# Designing a minibinder against a DUF1854 domain-containing protein

The target is a DUF1854 domain-containing protein from Bacillota.

Target sequence: MNFLDIKQLQFIQKKDESLQLNYQQKEYHSIKLFYCFPLKEPKKYISVRYGEEEQEIGIIESIEQLSEENRKIVQKELNFRYFMPEITKIYSHKFRHHAHVFDIQTNAGRKKITVLNIIWNIFENPDKTIMLRDSDENYYLIKDYLNHPDKHIKYLYNFL

Starting binder sequence: PSTGERLRAVLKEMRADLTDEKAIGKVDALIATLDKMIENGASAMDIADTVGNGLIDVSDDVQNDLAPELTKKYYKEMFFIKLEA

A model of the two together, with the target as the first chain:
């Protein structure tokens, strides 16, 4: 609802990698950017928040309407925050107490993840990729799931 | 009916649709395990965990035998039963 005046936005990437916003003659520090609709509208409705309590300053209606300088900084910050490891293999998985525990290989390393109530934490995107959300609210991407040779990935198809 | 009895009913329905002997054998073994647990008074949570892992173990064979939409129907139905445990 509270759309920011994009002509008054000035994002500054600081040396310590924190993000600052100068807006309407105020300086906001420790800026964090959040998609409002990360799956459906990744270029629209970006919540701009500041501080430890993540208080919202306002919403960027569309990234593409930003100045080139602001758009580059905003997109870079969103890419960094929302990096999604790609699952390339599942070594094993188990079910216990309404949760699946997967031992996965990703393009960012190997790890175990817990997916609670998988039906509510598996998402098929329009481009036919799958996203899993783990219990820590991290997202993982699976490509080419329809004909994937890994039976553990094929198993996930039963919950889409 | 109990969690075990509901899961058994769905497993029997799925088994009846299978045609591959390997898949049938694996599902029959899971049903036999479930029957033993029901007879021994196992908790609903223990039954749900055992059937959940059994469904993981047999999924490749079932998916190779049944149409995808039918496999999804059975797996989703059993998943919701397990959530109630």
């Amino acid at each position: 609802m509270n759309f920011l005046d994009i002509k008054q936005l000035q994002f500054i990437q600081k040396k310590d990698e924190s993000l600052q916003l100068n807006y309407q003659q105020k300086e906001y520090h420790s800026i964090k950017l959040f998609y409002c609709f990360p799956l459906k509208e990744p270029k629209k409705y970006i919540s701009v928040r500041y501080g430890e309590e993540e208080q919202e300053i306002g919403i960027i209606e569309s990234i593409e309407q930003l100045s080139e300088e602001n758009r580059k900084i905003v997109q870079k910050e969103l890419n960094f925050r929302y990096f999604m490891p790609e699952i390339t293999k599942i070594y094993s998985h188990k079910f216990r107490h309404h949760a699946h525990v997967f031992d996965i290989q990703t393009n960012a390393g190997r790890k175990k993840i817990t997916v609670l109530n998988i039906i509510w934490n598996i998402f098929e995107n329009p481009d036919k990729t799958i996203m899993l959300r783990d219990s820590d609210e991290n997202y993982y991407l699976i490509k080419d799931y329809l004909n994937h040779p890994d039976k553990h990935i094929k198993y996930l198809y039963n919950f889409l | 009916p109990s969690t075990g009895e509901r899961l058994r009913a769905v497993l029997k329905e799925m088994r009846a649709d299978l045609t591959d002997e390997k898949a049938i054998g694996k599902v029959d073994a899971l049903i036999a395990t479930l029957d033993k647990m029901i007879e021994n008074g196992a908790s609903a949570m223990d039954i749900a965990d055992t059937v959940g892992n059994g469904l993981i173990d047999v999924s490749d064979d079932v998916q190779n035998d049944l149409a995808p939409e039918l496999t999804k129907k059975y797996y989703k139905e059993m998943f919701f039963i397990k959530l109630e445990a």

Every structure and binding outcome here comes from computation rather than experiment.

## Variant 1

Do A48F, S59H and F79L damage binding compared with the starting baseline? They do; predicted binding suffers badly. In the binder, Ala48 and Ser59 on helix 3 sit by target Phe95 and Tyr155 respectively, while Phe79 on helix 4 rests against target Asn117, Ile118, Ile119 and Phe159. The variant cannot be placed reliably, so contacts cannot explain the loss.

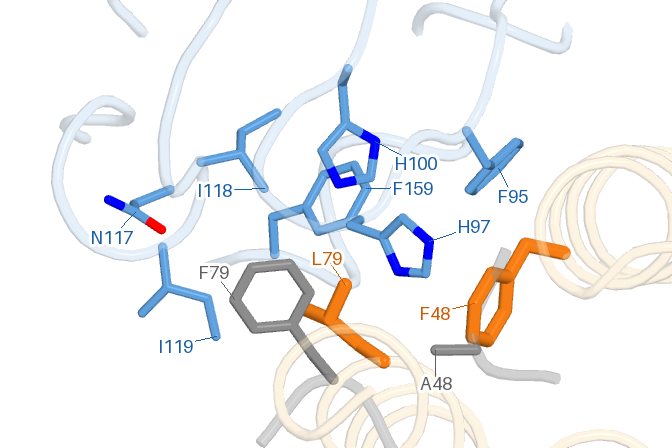
F79L and A48F near target Phe95, Ile118 and Phe159, with old side chains gray, new ones orange and target residues blue. Each close-up shows one of several predicted models, with close polar atoms joined by dashes; the text follows the consensus of the predictions, so the two can differ.

## Variant 2

After M45E, K82I and L83M, does binding go down? No, it is predicted to go up. Binder Glu45 hydrogen-bonds to target His97, where methionine only packed, and Ile82 keeps the lysine's contacts. Met83 reaches target Asn117 and bonds through its backbone to His98. Binder Phe79 trades target Asn117 and Ile118 for the rings of Phe95 and His100. The new hydrogen bonds may help, though no change is tested alone. All three enter the baseline.

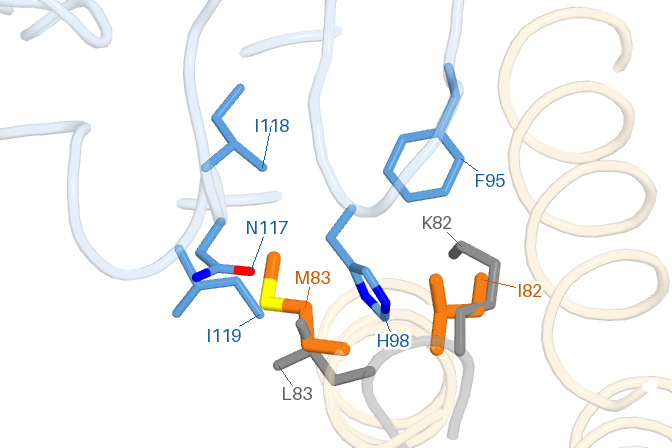
L83M and K82I with target Phe95, His98 and Asn117.

## Variant 3

True or false: N53L, S59T, F79Y and F80M would outperform the baseline? False; predicted binding is weaker. Binder Tyr79 gains hydrogen bonds to target His100 and the Ile118 backbone. However, Leu53 cannot reproduce asparagine's bond to the target Phe95 backbone, and Met80 leaves target Trp120 and only grazes Ile119. These losses may outweigh the gains.

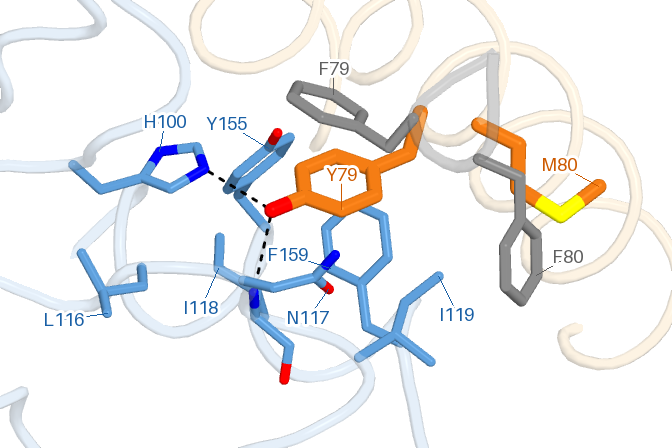
F79Y and F80M with target His100, Ile118 and Ile119.

## Variant 4

Should D49Y, D60E, F79Y and I82V go forward into affinity maturation? No; they seem to undermine predicted binding. Binder Tyr79 again bonds to the target Ile118 backbone, but Tyr49 and Val82 lose hydrogen bonds to target His97 and His98. Glu60 keeps its charge yet loses the salt bridge to target Lys154, suggesting that side-chain length matters for that pairing.

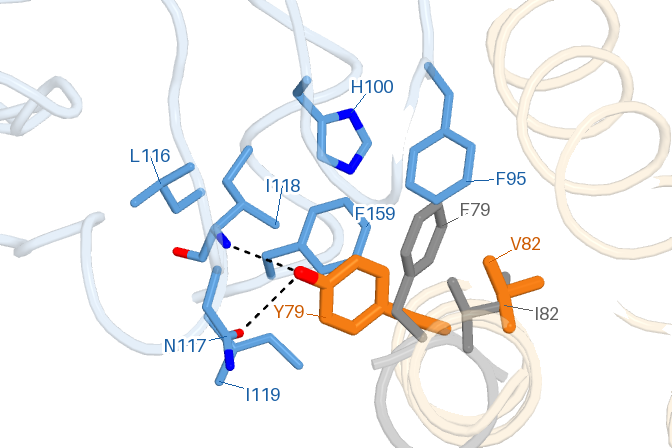
F79Y and I82V with target Phe95, Asn117 and Ile118.

## Variant 5

Do S59E, D60A, Q63M and A85V harm binding? They do; modelled binding falls sharply. Binder Ala60 cannot form a salt bridge with target Lys154, and Met63 gives up glutamine's hydrogen bonds to target Asn158 and the Lys154 backbone. Both now lean on target Tyr155, which binder Ile56 leaves. A new bond from Glu59 to target Asn158 apparently does not compensate.

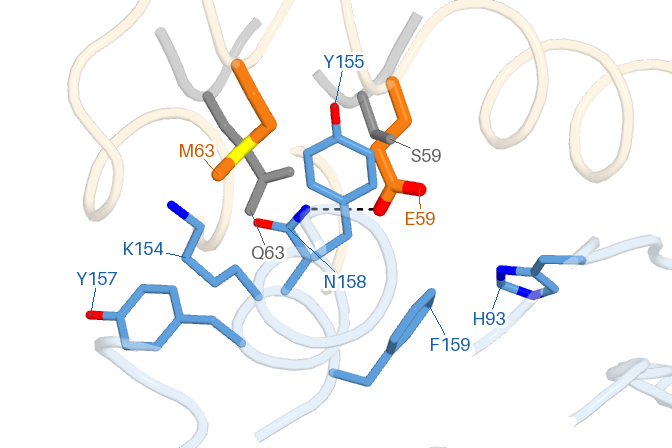
Q63M and S59E with target Lys154, Tyr155 and Asn158.

## Variant 6

With I56M, K72L, Y75S and F79A, does binding drop? Yes, it is predicted to drop steeply, and no dependable bound structure emerges. In the baseline, Tyr75 covers target Tyr155 and Asn158, while Phe79 meets target Phe95, His100 and Phe159. Replacing both rings with small side chains probably hollows out the interface, although the other changes may contribute.

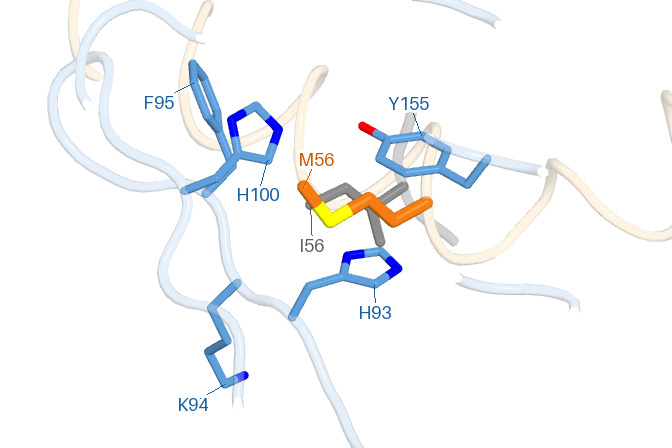
I56M with target His93, Phe95 and Tyr155.

## Variant 7

True or false: D49Q, K72I, Y75Q and F79V would beat the baseline? False; the variant is predicted to bind far worse. Binder Gln49 preserves the aspartate's contacts, but Ile72 leaves target Asn158, Gln75 leaves target Tyr155, and Val79 no longer reaches target Phe95 or His100. Lost aromatic packing is again a plausible cause.

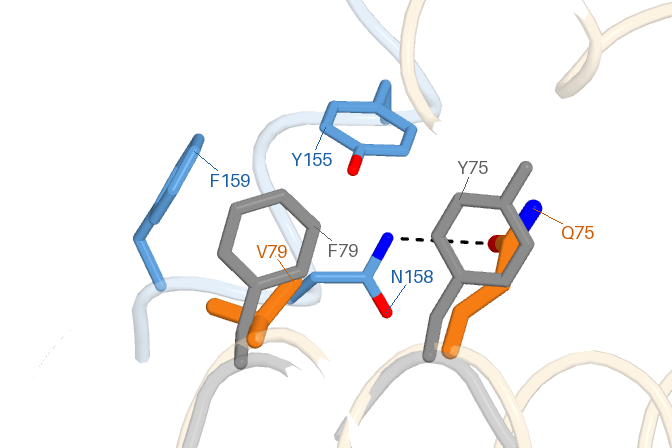
F79V and Y75Q with target Tyr155, Asn158 and Phe159, the old binder superimposed on the new pose.

## Variant 8

Should G52Y, K72L and F80L be carried forward? No; they seem to weaken computed binding severely, leaving no trustworthy placement. Binder Gly52 lies just within reach of target Phe95, so a tyrosine there could crowd the interface. The leucines also replace binder residues that meet target Tyr157 and Asn158 (Lys72) and target Ile119 and Trp120 (Phe80).

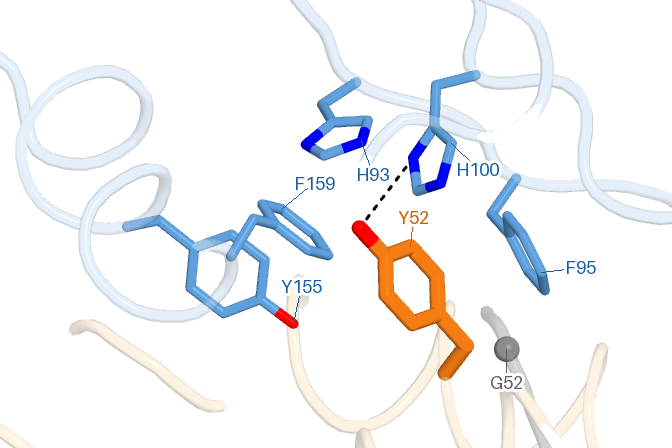
G52Y with target His93, Phe95 and His100.

## Variant 9

Do T71F, K72L and F79S impair binding? They do; predicted binding suffers greatly. Binder Phe71 settles against target Asn158, and Leu72 retains the lysine's packing partners. Ser79, however, only brushes target Phe159, and binder Ile56 and Asp60 lose contacts too. A small polar residue seems a poor match for the aromatic patch that Phe79 occupies.

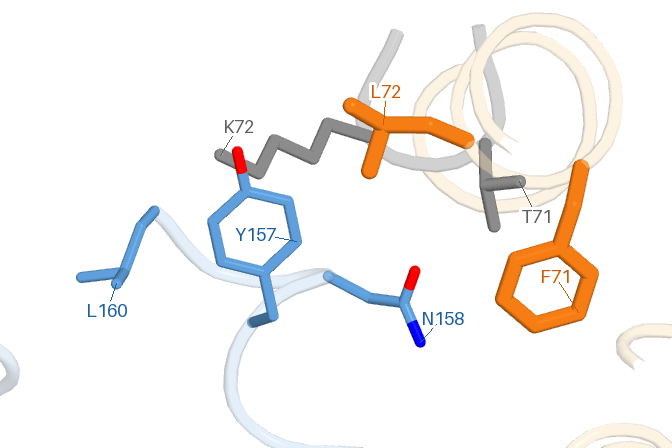
K72L and T71F with target Tyr157, Asn158 and Leu160.

## Variant 10

After D49L, N53M, Q63L and F80Y, does binding decline? Yes, the predicted decline is large, and the binder's position becomes uncertain. Baseline Asp49, Asn53 and Gln63 hydrogen-bond to the target backbone at His97, Phe95 and Lys154 respectively. Nonpolar replacements cannot maintain those bonds, which together may hold helix 3 in place.

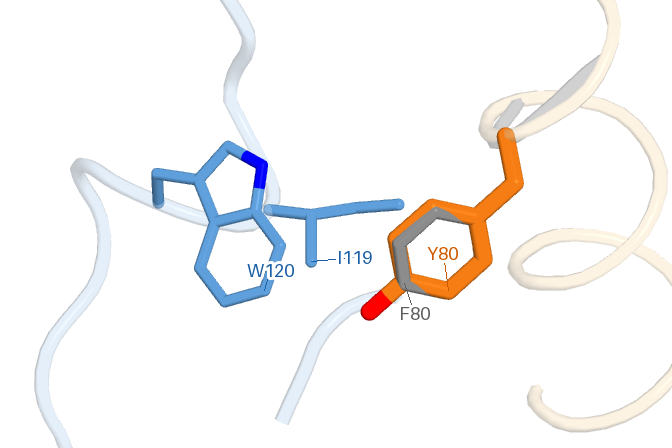
F80Y with target Ile119 and Trp120, the variant superimposed on the baseline pose.

## Variant 11

True or false: N53F, D60Q and M83W would improve on the baseline? False; modelled binding is much weaker. Binder Trp83 lies against target His98 and Asn117, but Phe53 loses the bond to the target Phe95 backbone, and neutral Gln60 disengages from target Lys151 and Lys154. Helix 3 may lose more than the larger ring can repay.

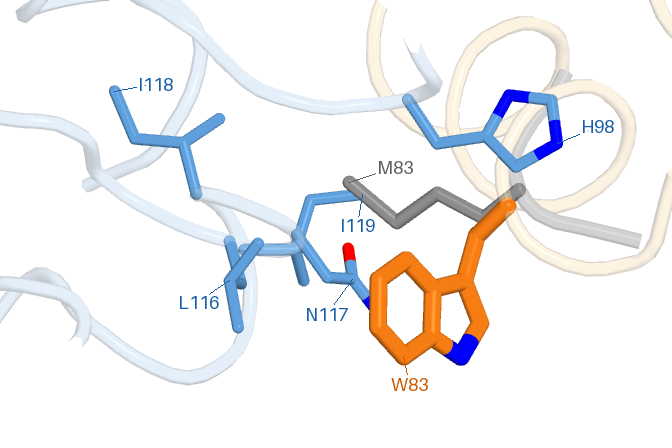
M83W with target His98 and Asn117.

## Variant 12

Do D46E, I47V, S59G and M83A belong in affinity maturation? No; they seem to cut predicted binding heavily. Binder positions 46 and 47 make no lasting target contact before or after. Gly59 nearly loses target Tyr155, and Ala83 exchanges target His98 and Asn117 for Trp120. Glycine may also loosen helix 3, where neighbouring Asp60 loses its contacts.

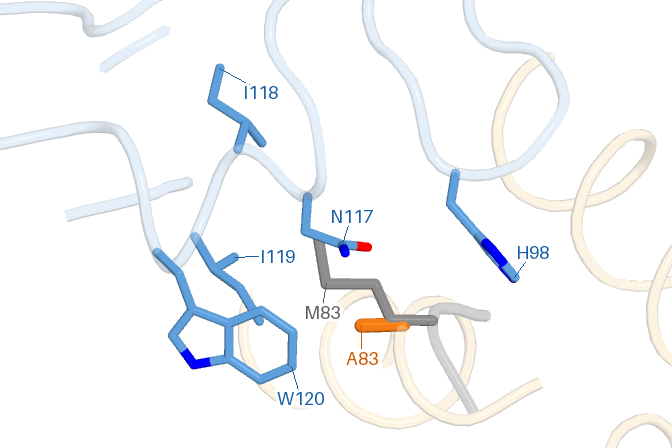
M83A with target His98, Asn117 and Trp120.

## Variant 13

Do D60Y, K72D, K76L and M83Q hurt binding? They do; computed binding is far poorer, with no reliable complex. The binder loses the acid that pairs with target Lys154 and the lysine at 76 that bonds to the backbone of target Leu160. Leu160 ends the modelled chain, so a nearby aspartate at binder position 72 might also be repelled.

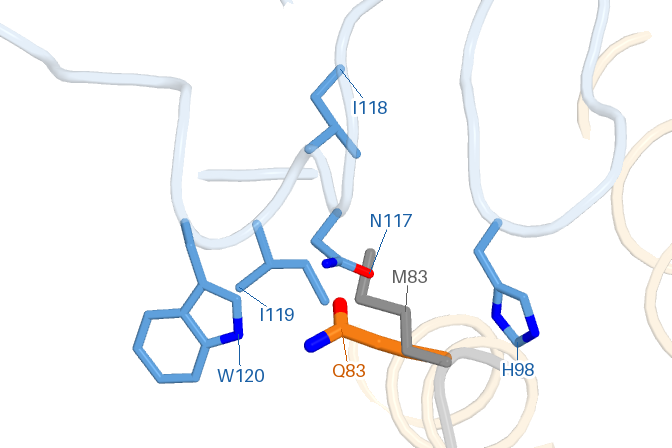
M83Q with target His98, Asn117 and Trp120.

## Variant 14

After E45M, Q63M, F80L and M83Y, does binding fall? No, it is predicted to rise. Binder Tyr83 nestles among target Phe95, Asn117, Ile119 and Trp120, keeps the backbone bond to His98, and adds hydrogen bonds to His100 and the Ile118 backbone. A ring tipped with a hydroxyl suits this partly polar pocket and may drive the gain, though it is not tested alone.

Binder Leu80 still meets target Ile119 and Trp120, while Met45 and Met63 trade hydrogen bonds for packing against target His97 and Tyr155. The salt bridge from binder Asp60 disappears, so it seems dispensable here. All four changes enter the baseline.

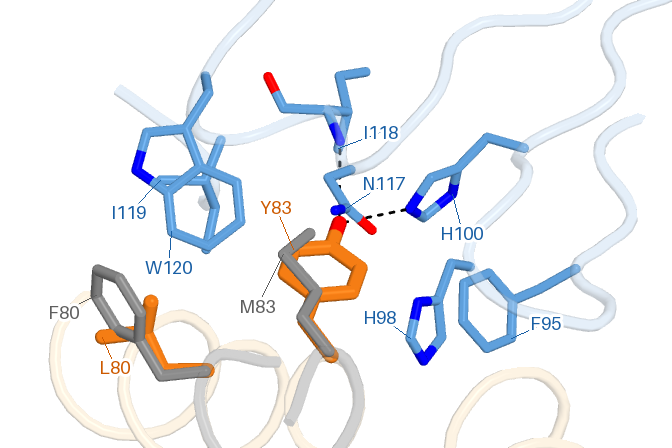
M83Y and F80L with target Phe95, His100, Ile118, Ile119 and Trp120.

## Variant 15

True or false: A48G, E69R, K72V and Y75M would surpass the baseline? False; predicted binding falls far short. Binder Arg69 loses glutamate's hydrogen bond to target Tyr157, and Val72 loses the bonds to target Asn158 and Leu160. Met75 keeps the tyrosine's partners. The missing bonds may be responsible, and glycine and valine are also relatively poor helix formers.

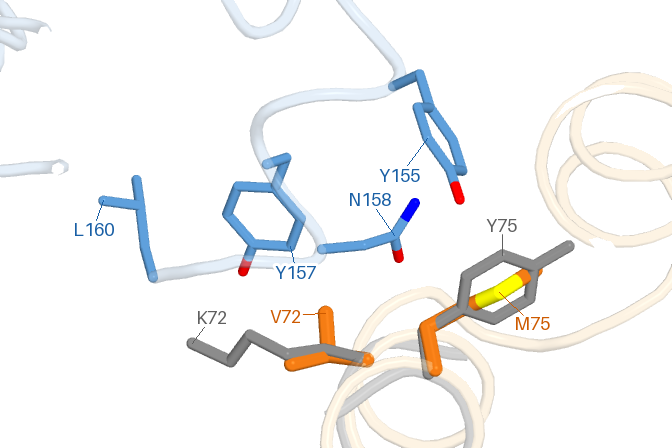
K72V and Y75M with target Tyr155, Tyr157, Asn158 and Leu160.

## Variant 16

Should G52R, E69K, K72I and Y83D be kept? No; they seem to erode predicted binding drastically, and no convincing bound arrangement is found. Aspartate at binder position 83 would put a short, charged group in the pocket that tyrosine fills. Arg52 might crowd target Phe95, and the other changes replace hydrogen-bonding partners of target Tyr157 and Leu160.

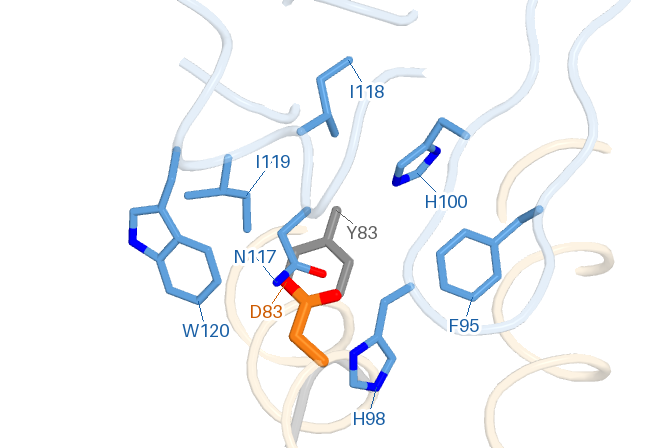
Y83D with target Phe95, His100 and Trp120, the variant superimposed on the baseline pose.

## Variant 17

Do D49W, N53W, I56E and S59V damage binding? They do; modelled binding suffers severely, and the binder cannot be positioned with confidence. Bulky tryptophans replace two small binder residues that bond to the target backbone, while Glu56 puts a charge where isoleucine rests against target His93 and Tyr155. Any of these could unseat helix 3.

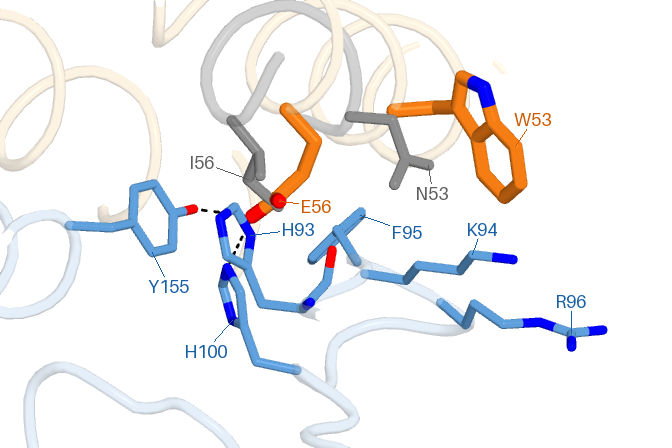
I56E and N53W with target His93, Phe95 and Tyr155.

## What this target wants from a binder

Variant 14 is the best design by predicted binding. It differs from the start by Q63M, F80L, K82I and L83Y, with position 45 back to methionine.

Final binder sequence: PSTGERLRAVLKEMRADLTDEKAIGKVDALIATLDKMIENGASAMDIADTVGNGLIDVSDDVMNDLAPELTKKYYKEMFLIIYEA

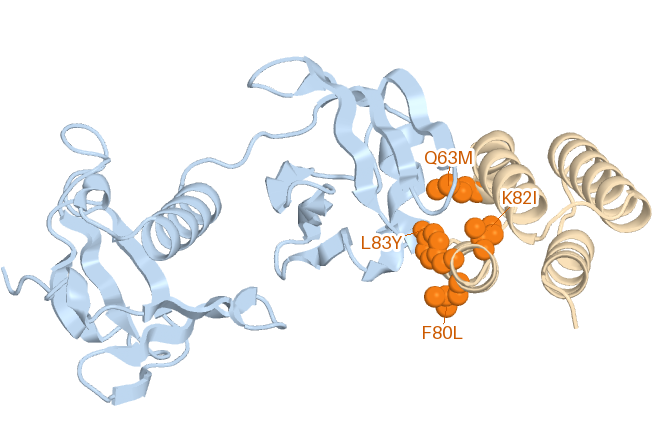
The final complex, with the target pale blue, the binder pale orange and side chains that differ from the start as orange spheres.

Because changes always come in groups, preferences at single positions are inferences. On binder helix 4, the predictions favor tyrosine at 83 to pack and hydrogen-bond between target Phe95, His100 and Trp120. They also favor keeping the binder's aromatic Tyr75 and Phe79, with Glu69, Lys72 and Lys76 bonding to the target's final residues. Aliphatic side chains are accepted at binder positions 80 and 82.

On binder helix 3, the predictions favor small polar Asp49 and Asn53 along the target backbone, hydrophobic Ile56 and small Ser59 against target Tyr155, and Asp60 near target Lys151. Binder positions 45 and 63 can hold methionine or a hydrogen-bonding residue.

The predictions disfavor shrinking the binder's rings at 75 and 79, adding bulk at Gly52, replacing Lys72, making 49 and 53 hydrophobic, and placing an acid at 56 or 83.